Researcher: Let's begin with the two chains. The target is UPF0125 protein JI745_26035 from Burkholderiales, and the binder is a nanobody, numbered sequentially along the chain.

Target sequence: MANAEPLAIELAYSPKPGKVERWALRLPAGSRVEDAILQSGVLTVHPELVLETLSVGVWGALRALDHPLRDRDRVEVYRPLKVDPKEARRLRYRSHRAKQAR

Starting design: QVQLAETGGGLVQPGGARTLSCAASESLSDLYIMGWYRQAPGKPRELVAEIDSDGNAKYGDSLKGRFTISRDNAANTVNLQMNNLAPEDTALYYCNALLKIDDWHYTYWGQGTQVTVSS

Backbone model:
Amino acid sequence: MANAEPLAIELAYSPKPGKVERWALRLPAGSRVEDAILQSGVLTVHPELVLETLSVGVWGALRALDHPLRDRDRVEVYRPLKVDPKEARRLRYRSHRAKQAR
Amino acid sequence: QVQLAETGGGLVQPGGARTLSCAASESLSDLYIMGWYRQAPGKPRELVAEIDSDGNAKYGDSLKGRFTISRDNAANTVNLQMNNLAPEDTALYYCNALLKIDDWHYTYWGQGTQVTVSS
């Protein structure tokens, strides 16, 4: 079977202000933003990230998870904003309990 | 550029066993995780097993006890022994390697090898 030429993809994720992690991977032609996220290992290293809630970009422009990728694209995964103060307090409380349970 | 070559797929009867092998094209001398994922049609790719550079193994939640991952350092290879196979184990099995070199993560995937458990 002839191989389609793979895409050389970079993924960037900033887990906190001032820190950027860089990820290099190759994906089949026809891959989408979702594939880059799922196949990079970023969700394995950062299990707090939930795919369906992520904001993502390609070269600084927000894109849907089904956005097609081109060779040498840079996918940016943005840290989720858990945004009103009341909700942020509840999420910290739940996260603390989950940590205790394991 | 690391290349991963999977072997060992094919047709197997229910209750049967298979060993999948994944050979890396280069020695992985630093921090790494190698392992196996699988994807059945219409389903997400899921972790089957992984083993790190220290030899610590982890398994997918529903697969522990039937599958064993091991490392063959002489051949730069990881192996997946699969026992008591059932039709629900039918999937495309991918070798994966995740390397951390300096401040970069490099992820490599094999082409996949099909395992089909006949009904």

How does this design sit?

Modeller: Mostly through CDR3, laid along a target strand. Binder H105 and T107 pair backbone to backbone with that strand, H105 with target R22 and A24, T107 with A24. Binder W104 packs on target E10, R22, W23 and A24, H105 also packs on W23, and Y106 packs on A24. At the loop's end, T107 packs on target S40 and its side chain hydrogen-bonds to the S40 backbone, while framework W109 reaches Q39 on the neighbouring helix. Everything here, poses and binding effects alike, is computed, not measured.

Researcher: Take N56S/T107N first, one edit in CDR2 and one in CDR3. What is at stake?

Modeller: N56 has no steady target contact. T107 has the A24 pairing and the S40 contacts. The variant is predicted to bind much more weakly, so the starting design remains the incumbent. The model can't settle on a reliable placement, which leaves no new contacts to read. Asparagine is bulkier than threonine, which may not suit position 107, but the two edits came together and the blame can't be divided.

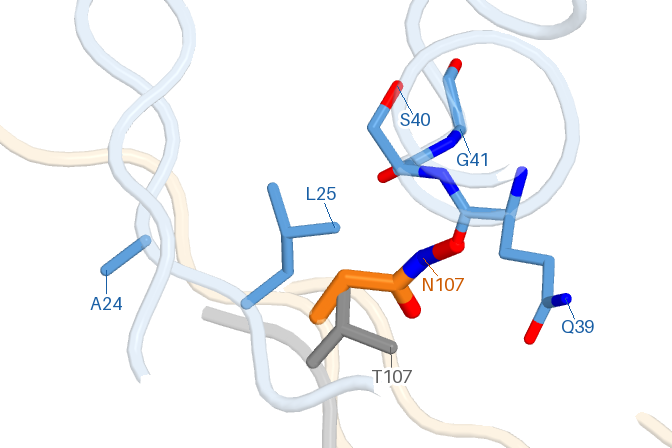
T107N in close-up, with the old side chain in gray, the new one in orange and target residues A24, L25, Q39, S40 and G41 in blue. In every panel, a dashed line is a polar contact in that particular model; only those that persist from model to model count as bonds in the text.

Researcher: What about L98F, near the start of CDR3?

Modeller: L98 only grazes target W23, S40 and V45, a mixed patch between strand and helix. With phenylalanine there, the design is predicted to bind far more weakly than the incumbent, and its pose is too uncertain to interpret. One plausible reading is that the larger aromatic ring doesn't fit the space leucine occupies.

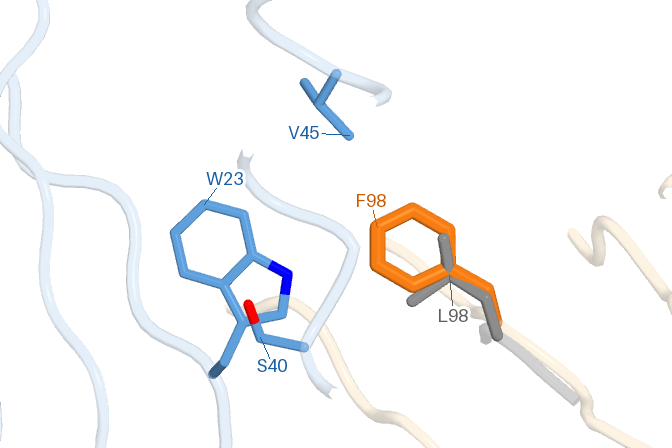
L98F in close-up, with target residues W23, S40 and V45.

Researcher: And H105L? Histidine sits in the middle of the strand pairing.

Modeller: It does, bonding through its backbone to target R22 and A24 and packing on W23. Leucine keeps some bulk but loses the polar ring. The prediction is much weaker binding, again without a dependable pose, so the incumbent stands. Perhaps this spot needs a side chain with some polarity.

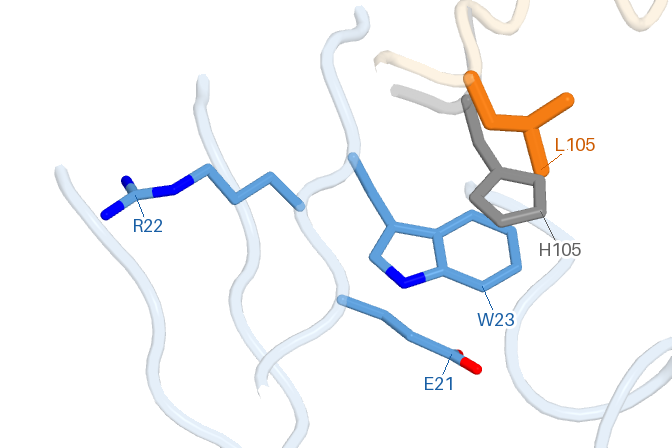
H105L laid onto the earlier design's pose, with target residues E21, R22 and W23.

Researcher: Now D52T, in CDR2. Does D52 do anything at the interface?

Modeller: Nothing steady. Yet the variant is predicted to bind much more tightly, and D52T becomes part of the incumbent. T52 itself merely brushes target T44. The larger changes are elsewhere: binder Y32 now packs on V45, I33 on T44 and Y37 on Q39, while T107 gives up its S40 contacts and W109 its bond to Q39. Removing a negative charge that had no partner may let the binder settle closer to the helix.

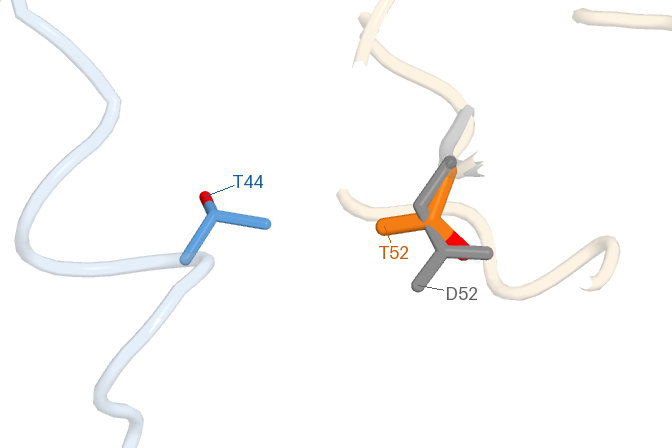
D52T, with the old binder laid onto the new pose and target residue T44 shown.

Researcher: Then try T52D/L98R on that incumbent. One edit restores the aspartate, the other puts a positive charge in CDR3.

Modeller: T52 has its light touch on target T44, and L98 its light touches on W23, S40 and V45. Together the edits are predicted to bind much more weakly, with no trustworthy pose. T52D alone would simply undo the previous gain, so the drop is no surprise, and what L98R adds to it can't be told. The incumbent keeps T52 and L98.

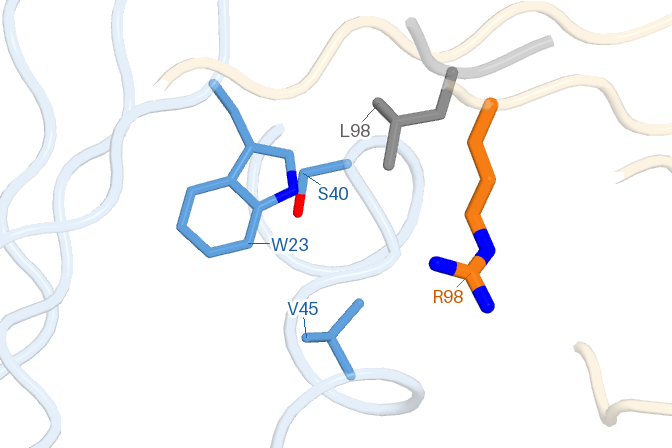
L98R in close-up, with target residues W23, S40 and V45.

Researcher: K100R is a subtle one, positive for positive in CDR3. What does K100 hold?

Modeller: No steady contact. The variant is predicted to bind more tightly, a plain gain though not a huge one, and R100 is carried forward. The arginine forms a salt bridge with target E21 on the strand. Both residues carry the right charge, so the likely advantage is arginine's larger, more versatile hydrogen-bonding group.

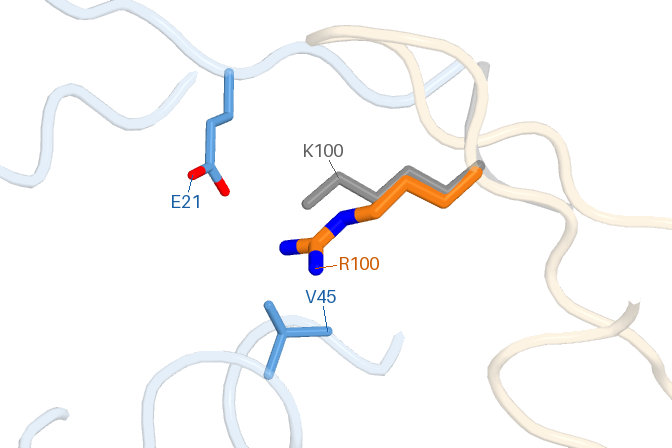
K100R in close-up, with target residues E21 and V45.

Researcher: D103Q next, also in CDR3. It removes a charge but keeps a polar side chain.

Modeller: D103 has a salt bridge with target K19 and a backbone pairing with R22. The glutamine variant is predicted to bind more weakly, a plain loss, and isn't adopted. The R22 pairing survives while the K19 salt bridge goes, so the missing negative charge is the probable cause.

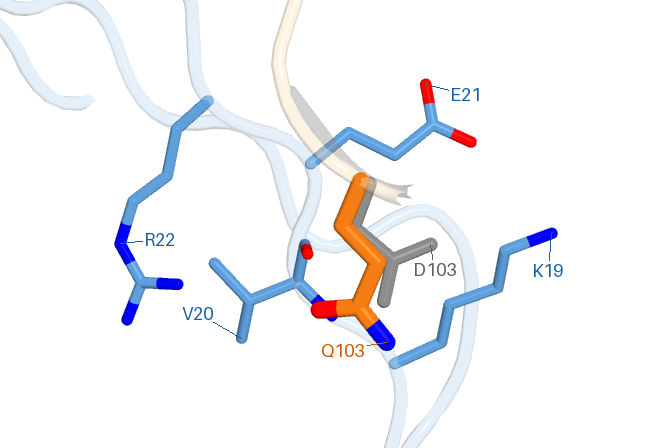
D103Q in close-up, with target residues K19, V20, E21 and R22.

Researcher: Back to position 98 with L98I. It's the same size and just as greasy, so does it matter?

Modeller: L98 still only skims target W23, S40 and V45. Even so, the variant is predicted to bind much more weakly than the incumbent. I98 skims S40 and G41 instead, and contacts drop away at a distance: binder R45 loses its packing on P28 and its bond to Q39, and K58 its bond to T44. Since size and greasiness barely change, the branched shape of isoleucine may be what disturbs the fit.

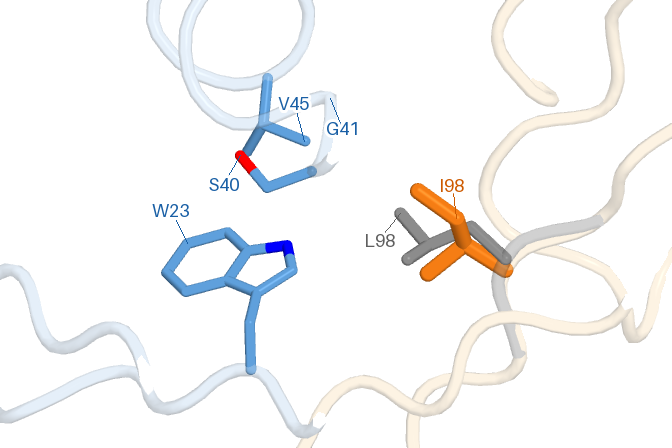
L98I in close-up, with target residues W23, S40, G41 and V45.

Researcher: T107D, then. What does T107 touch in the current incumbent?

Modeller: It pairs with target A24 through its backbone, its side chain also bonds to the A24 backbone, and it packs on L25. Aspartate there is predicted to bind far more weakly, and the pose is lost. A negative charge set against greasy L25 is a reasonable suspect, though without a pose the contacts can't confirm it.

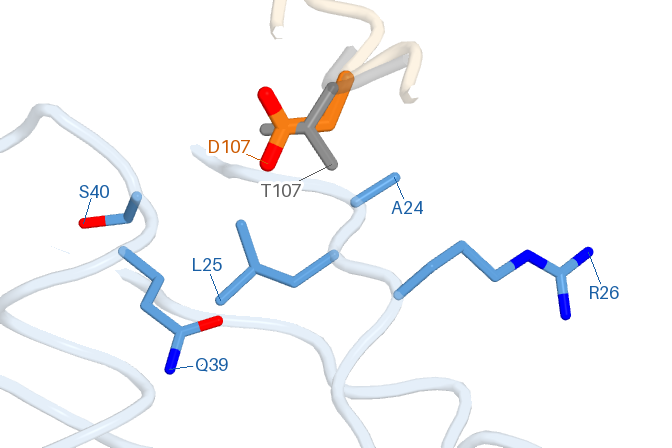
T107D laid onto the earlier design's pose, with target residues A24, L25, R26, Q39 and S40.

Researcher: What about R100F/H105W, two aromatics in CDR3 at once?

Modeller: R100 holds the salt bridge with target E21. H105 packs on E21 and W23, pairs with R22 and A24, and uses its side chain to bond to the R22 backbone. The variant is predicted to bind much more weakly, and no believable pose emerges. Phenylalanine can't replace the charge facing E21, which probably hurts, but the share owed to H105W is unknown. The incumbent is unchanged.

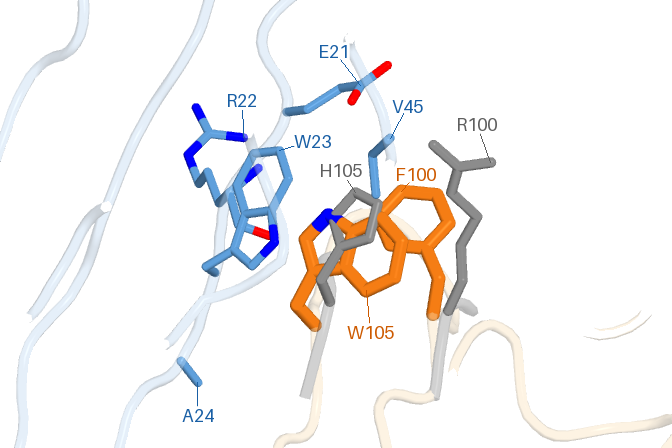
R100F/H105W laid onto the earlier design's pose, with target residues E21, R22, W23, A24 and V45.

Researcher: Y106L trades an aromatic for a smaller greasy side chain. What does Y106 do?

Modeller: It packs on target A24. The leucine version is predicted to bind more weakly, by a clear but not drastic margin, and is set aside. L106 scarcely reaches A24, and neighbouring H105 shifts, gaining a bond to E21 and packing on V45 but losing its packing on E21 and its bond to the R22 backbone. Tyrosine's broader surface seems to serve better here.

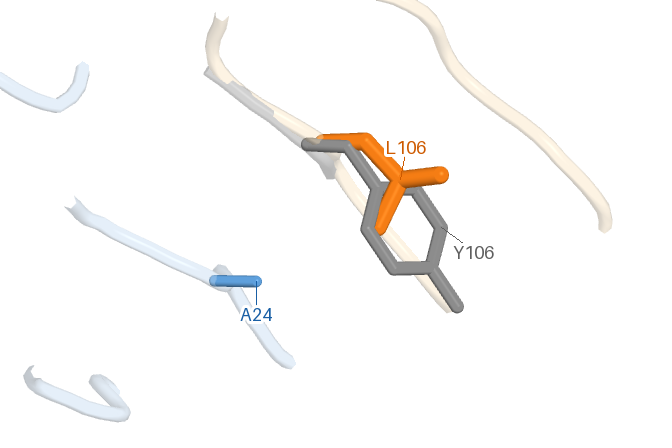
Y106L, with the old binder laid onto the new pose and target residue A24 shown.

Researcher: Could H105I work, given that H105 packs on W23 anyway?

Modeller: Isoleucine is predicted to bind much more weakly. It does keep the packing on target E21 and W23 and the backbone pairing with R22 and A24. What it can't keep is the side-chain bond to the R22 backbone, because it has no polar group, and that is the likeliest weakness. Elsewhere, L98 now packs on W23 and T107 regains S40, but I33 loses T44 and Y37 loses L38 and Q39. H105 stays in the incumbent.

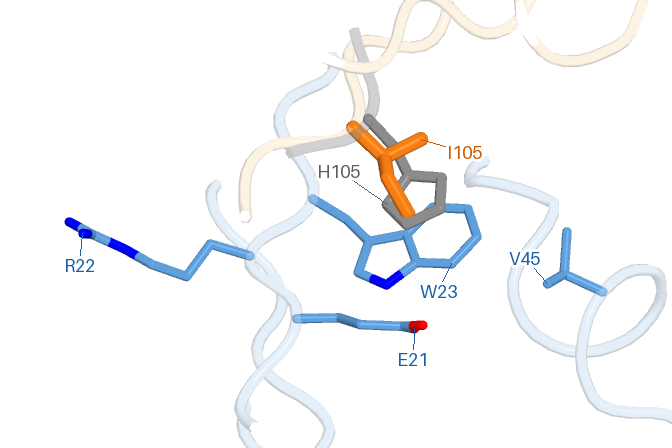
H105I in close-up, with target residues E21, R22, W23 and V45.

Researcher: W104Y, one aromatic for another?

Modeller: W104 packs on target E10, R22, W23 and A24. With tyrosine, predicted binding is about the same, so the incumbent keeps its tryptophan. Y104 packs on R22 alone, while binder D103 moves against E21, a like charge. On contacts alone one might expect a loss, and they don't explain why none is predicted.

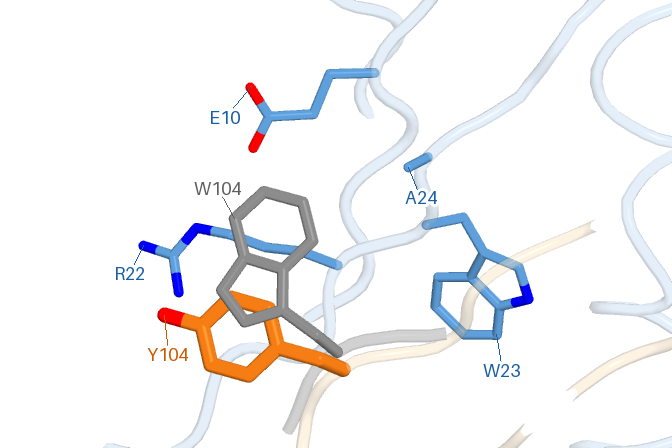
W104Y in close-up, with target residues E10, R22, W23 and A24.

Researcher: And T107L, greasy where aspartate was charged?

Modeller: T107 still has its A24 bonds and its packing on L25. The variant is predicted to bind far more weakly. L107 just grazes target A24, L25 and Q39, the backbone pairing is gone, and binder Y37 and R45 lose contacts with Q39 and P28. Leucine's extra bulk probably pushes the loop away from the strand.

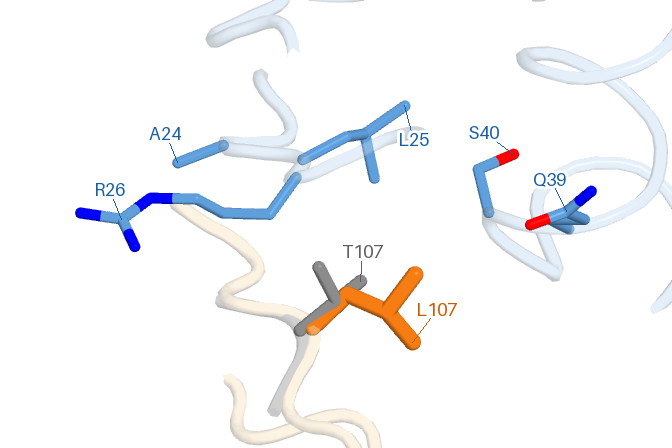
T107L in close-up, with target residues A24, L25, R26, Q39 and S40.

Researcher: W104D/H105Q changes two neighbours in the heart of CDR3. How does that fare?

Modeller: W104 packs on four target residues and H105 carries the bonds to R22 and A24. The pair of edits is predicted to bind much more weakly, with no pose worth reading. Swapping a large aromatic for a small charged residue removes packing surface, a likely contributor, but H105Q can't be judged separately.

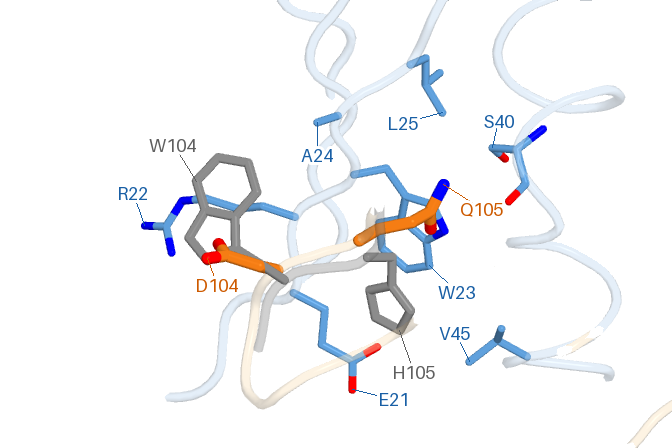
W104D/H105Q laid onto the earlier design's pose, with target residues E21, R22, W23, A24, L25, S40 and V45.

Researcher: N56R/T107S returns to the two positions we opened with, using different residues.

Modeller: N56 still lacks a steady contact, and T107 has its A24 and L25 contacts. This variant is predicted to bind more tightly, a plain gain, and both edits join the incumbent. R56 bonds through its side chain to the backbone of target T44. S107 keeps the A24 pairing and the L25 packing but drops its side-chain bond. L98 now packs on W23, and K58 loses its bond to T44. Arginine's longer reach plausibly helps, though the two edits aren't separated.

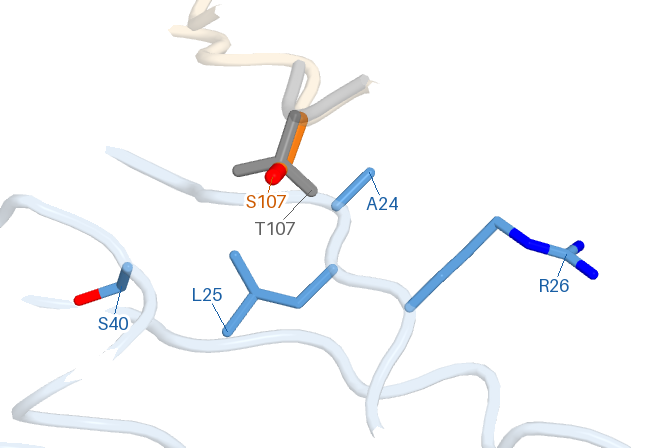
T107S in close-up, with target residues A24, L25, R26 and S40.

Researcher: Then L98Y/D103H, both in CDR3?

Modeller: L98 packs on target W23, and D103 pairs with R22 through its backbone. The variant is predicted to bind much more weakly, and its placement can't be trusted. Tyrosine's bulk at 98 may be part of the trouble, but D103H changes a charge at the same time, so neither can be singled out.

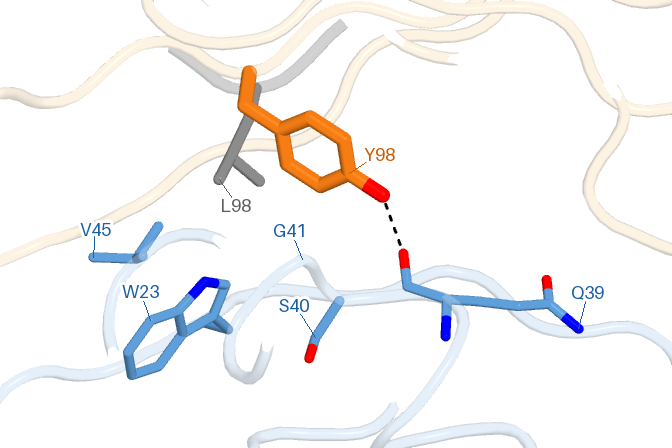
L98Y in close-up, with target residues W23, Q39, S40, G41 and V45.

Researcher: So which design stands as the best overall?

Modeller: The incumbent carrying D52T/N56R/K100R/T107S. It is predicted to bind much more tightly than the starting design, and the model is confident of its interface.

Final design: QVQLAETGGGLVQPGGARTLSCAASESLSDLYIMGWYRQAPGKPRELVAEITSDGRAKYGDSLKGRFTISRDNAANTVNLQMNNLAPEDTALYYCNALLRIDDWHYSYWGQGTQVTVSS

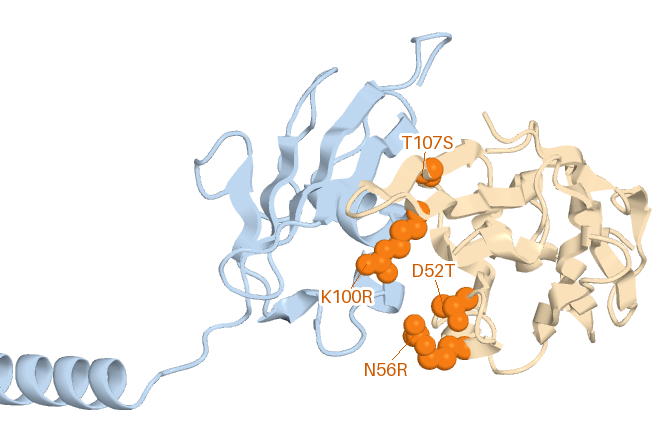
The whole final complex, with the target in pale blue, the binder in pale orange and the side chains that differ from the start as orange spheres.

Researcher: What does this target want from a binder, then?

Modeller: The predictions favor a CDR3 that pairs with the target strand from R22 to A24, backed by CDR1, CDR2 and framework contacts on the helix around Q39, T44 and V45.

Within CDR3, they favor leucine at 98, since every replacement tried fares much worse, though arginine and tyrosine were only tested alongside other edits. At 100 they favor arginine, facing E21. Histidine looks best at 105: leucine and isoleucine both fail alone, so greasy side chains are best avoided there. Position 106 prefers tyrosine to leucine. An aromatic suits 104, where tyrosine does about as well as tryptophan. Aspartate beats glutamine at 103, although its salt bridge with K19 is absent from the final interface.

Position 107 favors something small and uncharged. Threonine and serine both serve, while aspartate and leucine do badly. In CDR2, the predictions favor threonine over aspartate at 52, and arginine at 56 looks promising for reaching T44, with the caution that it was only tested together with T107S.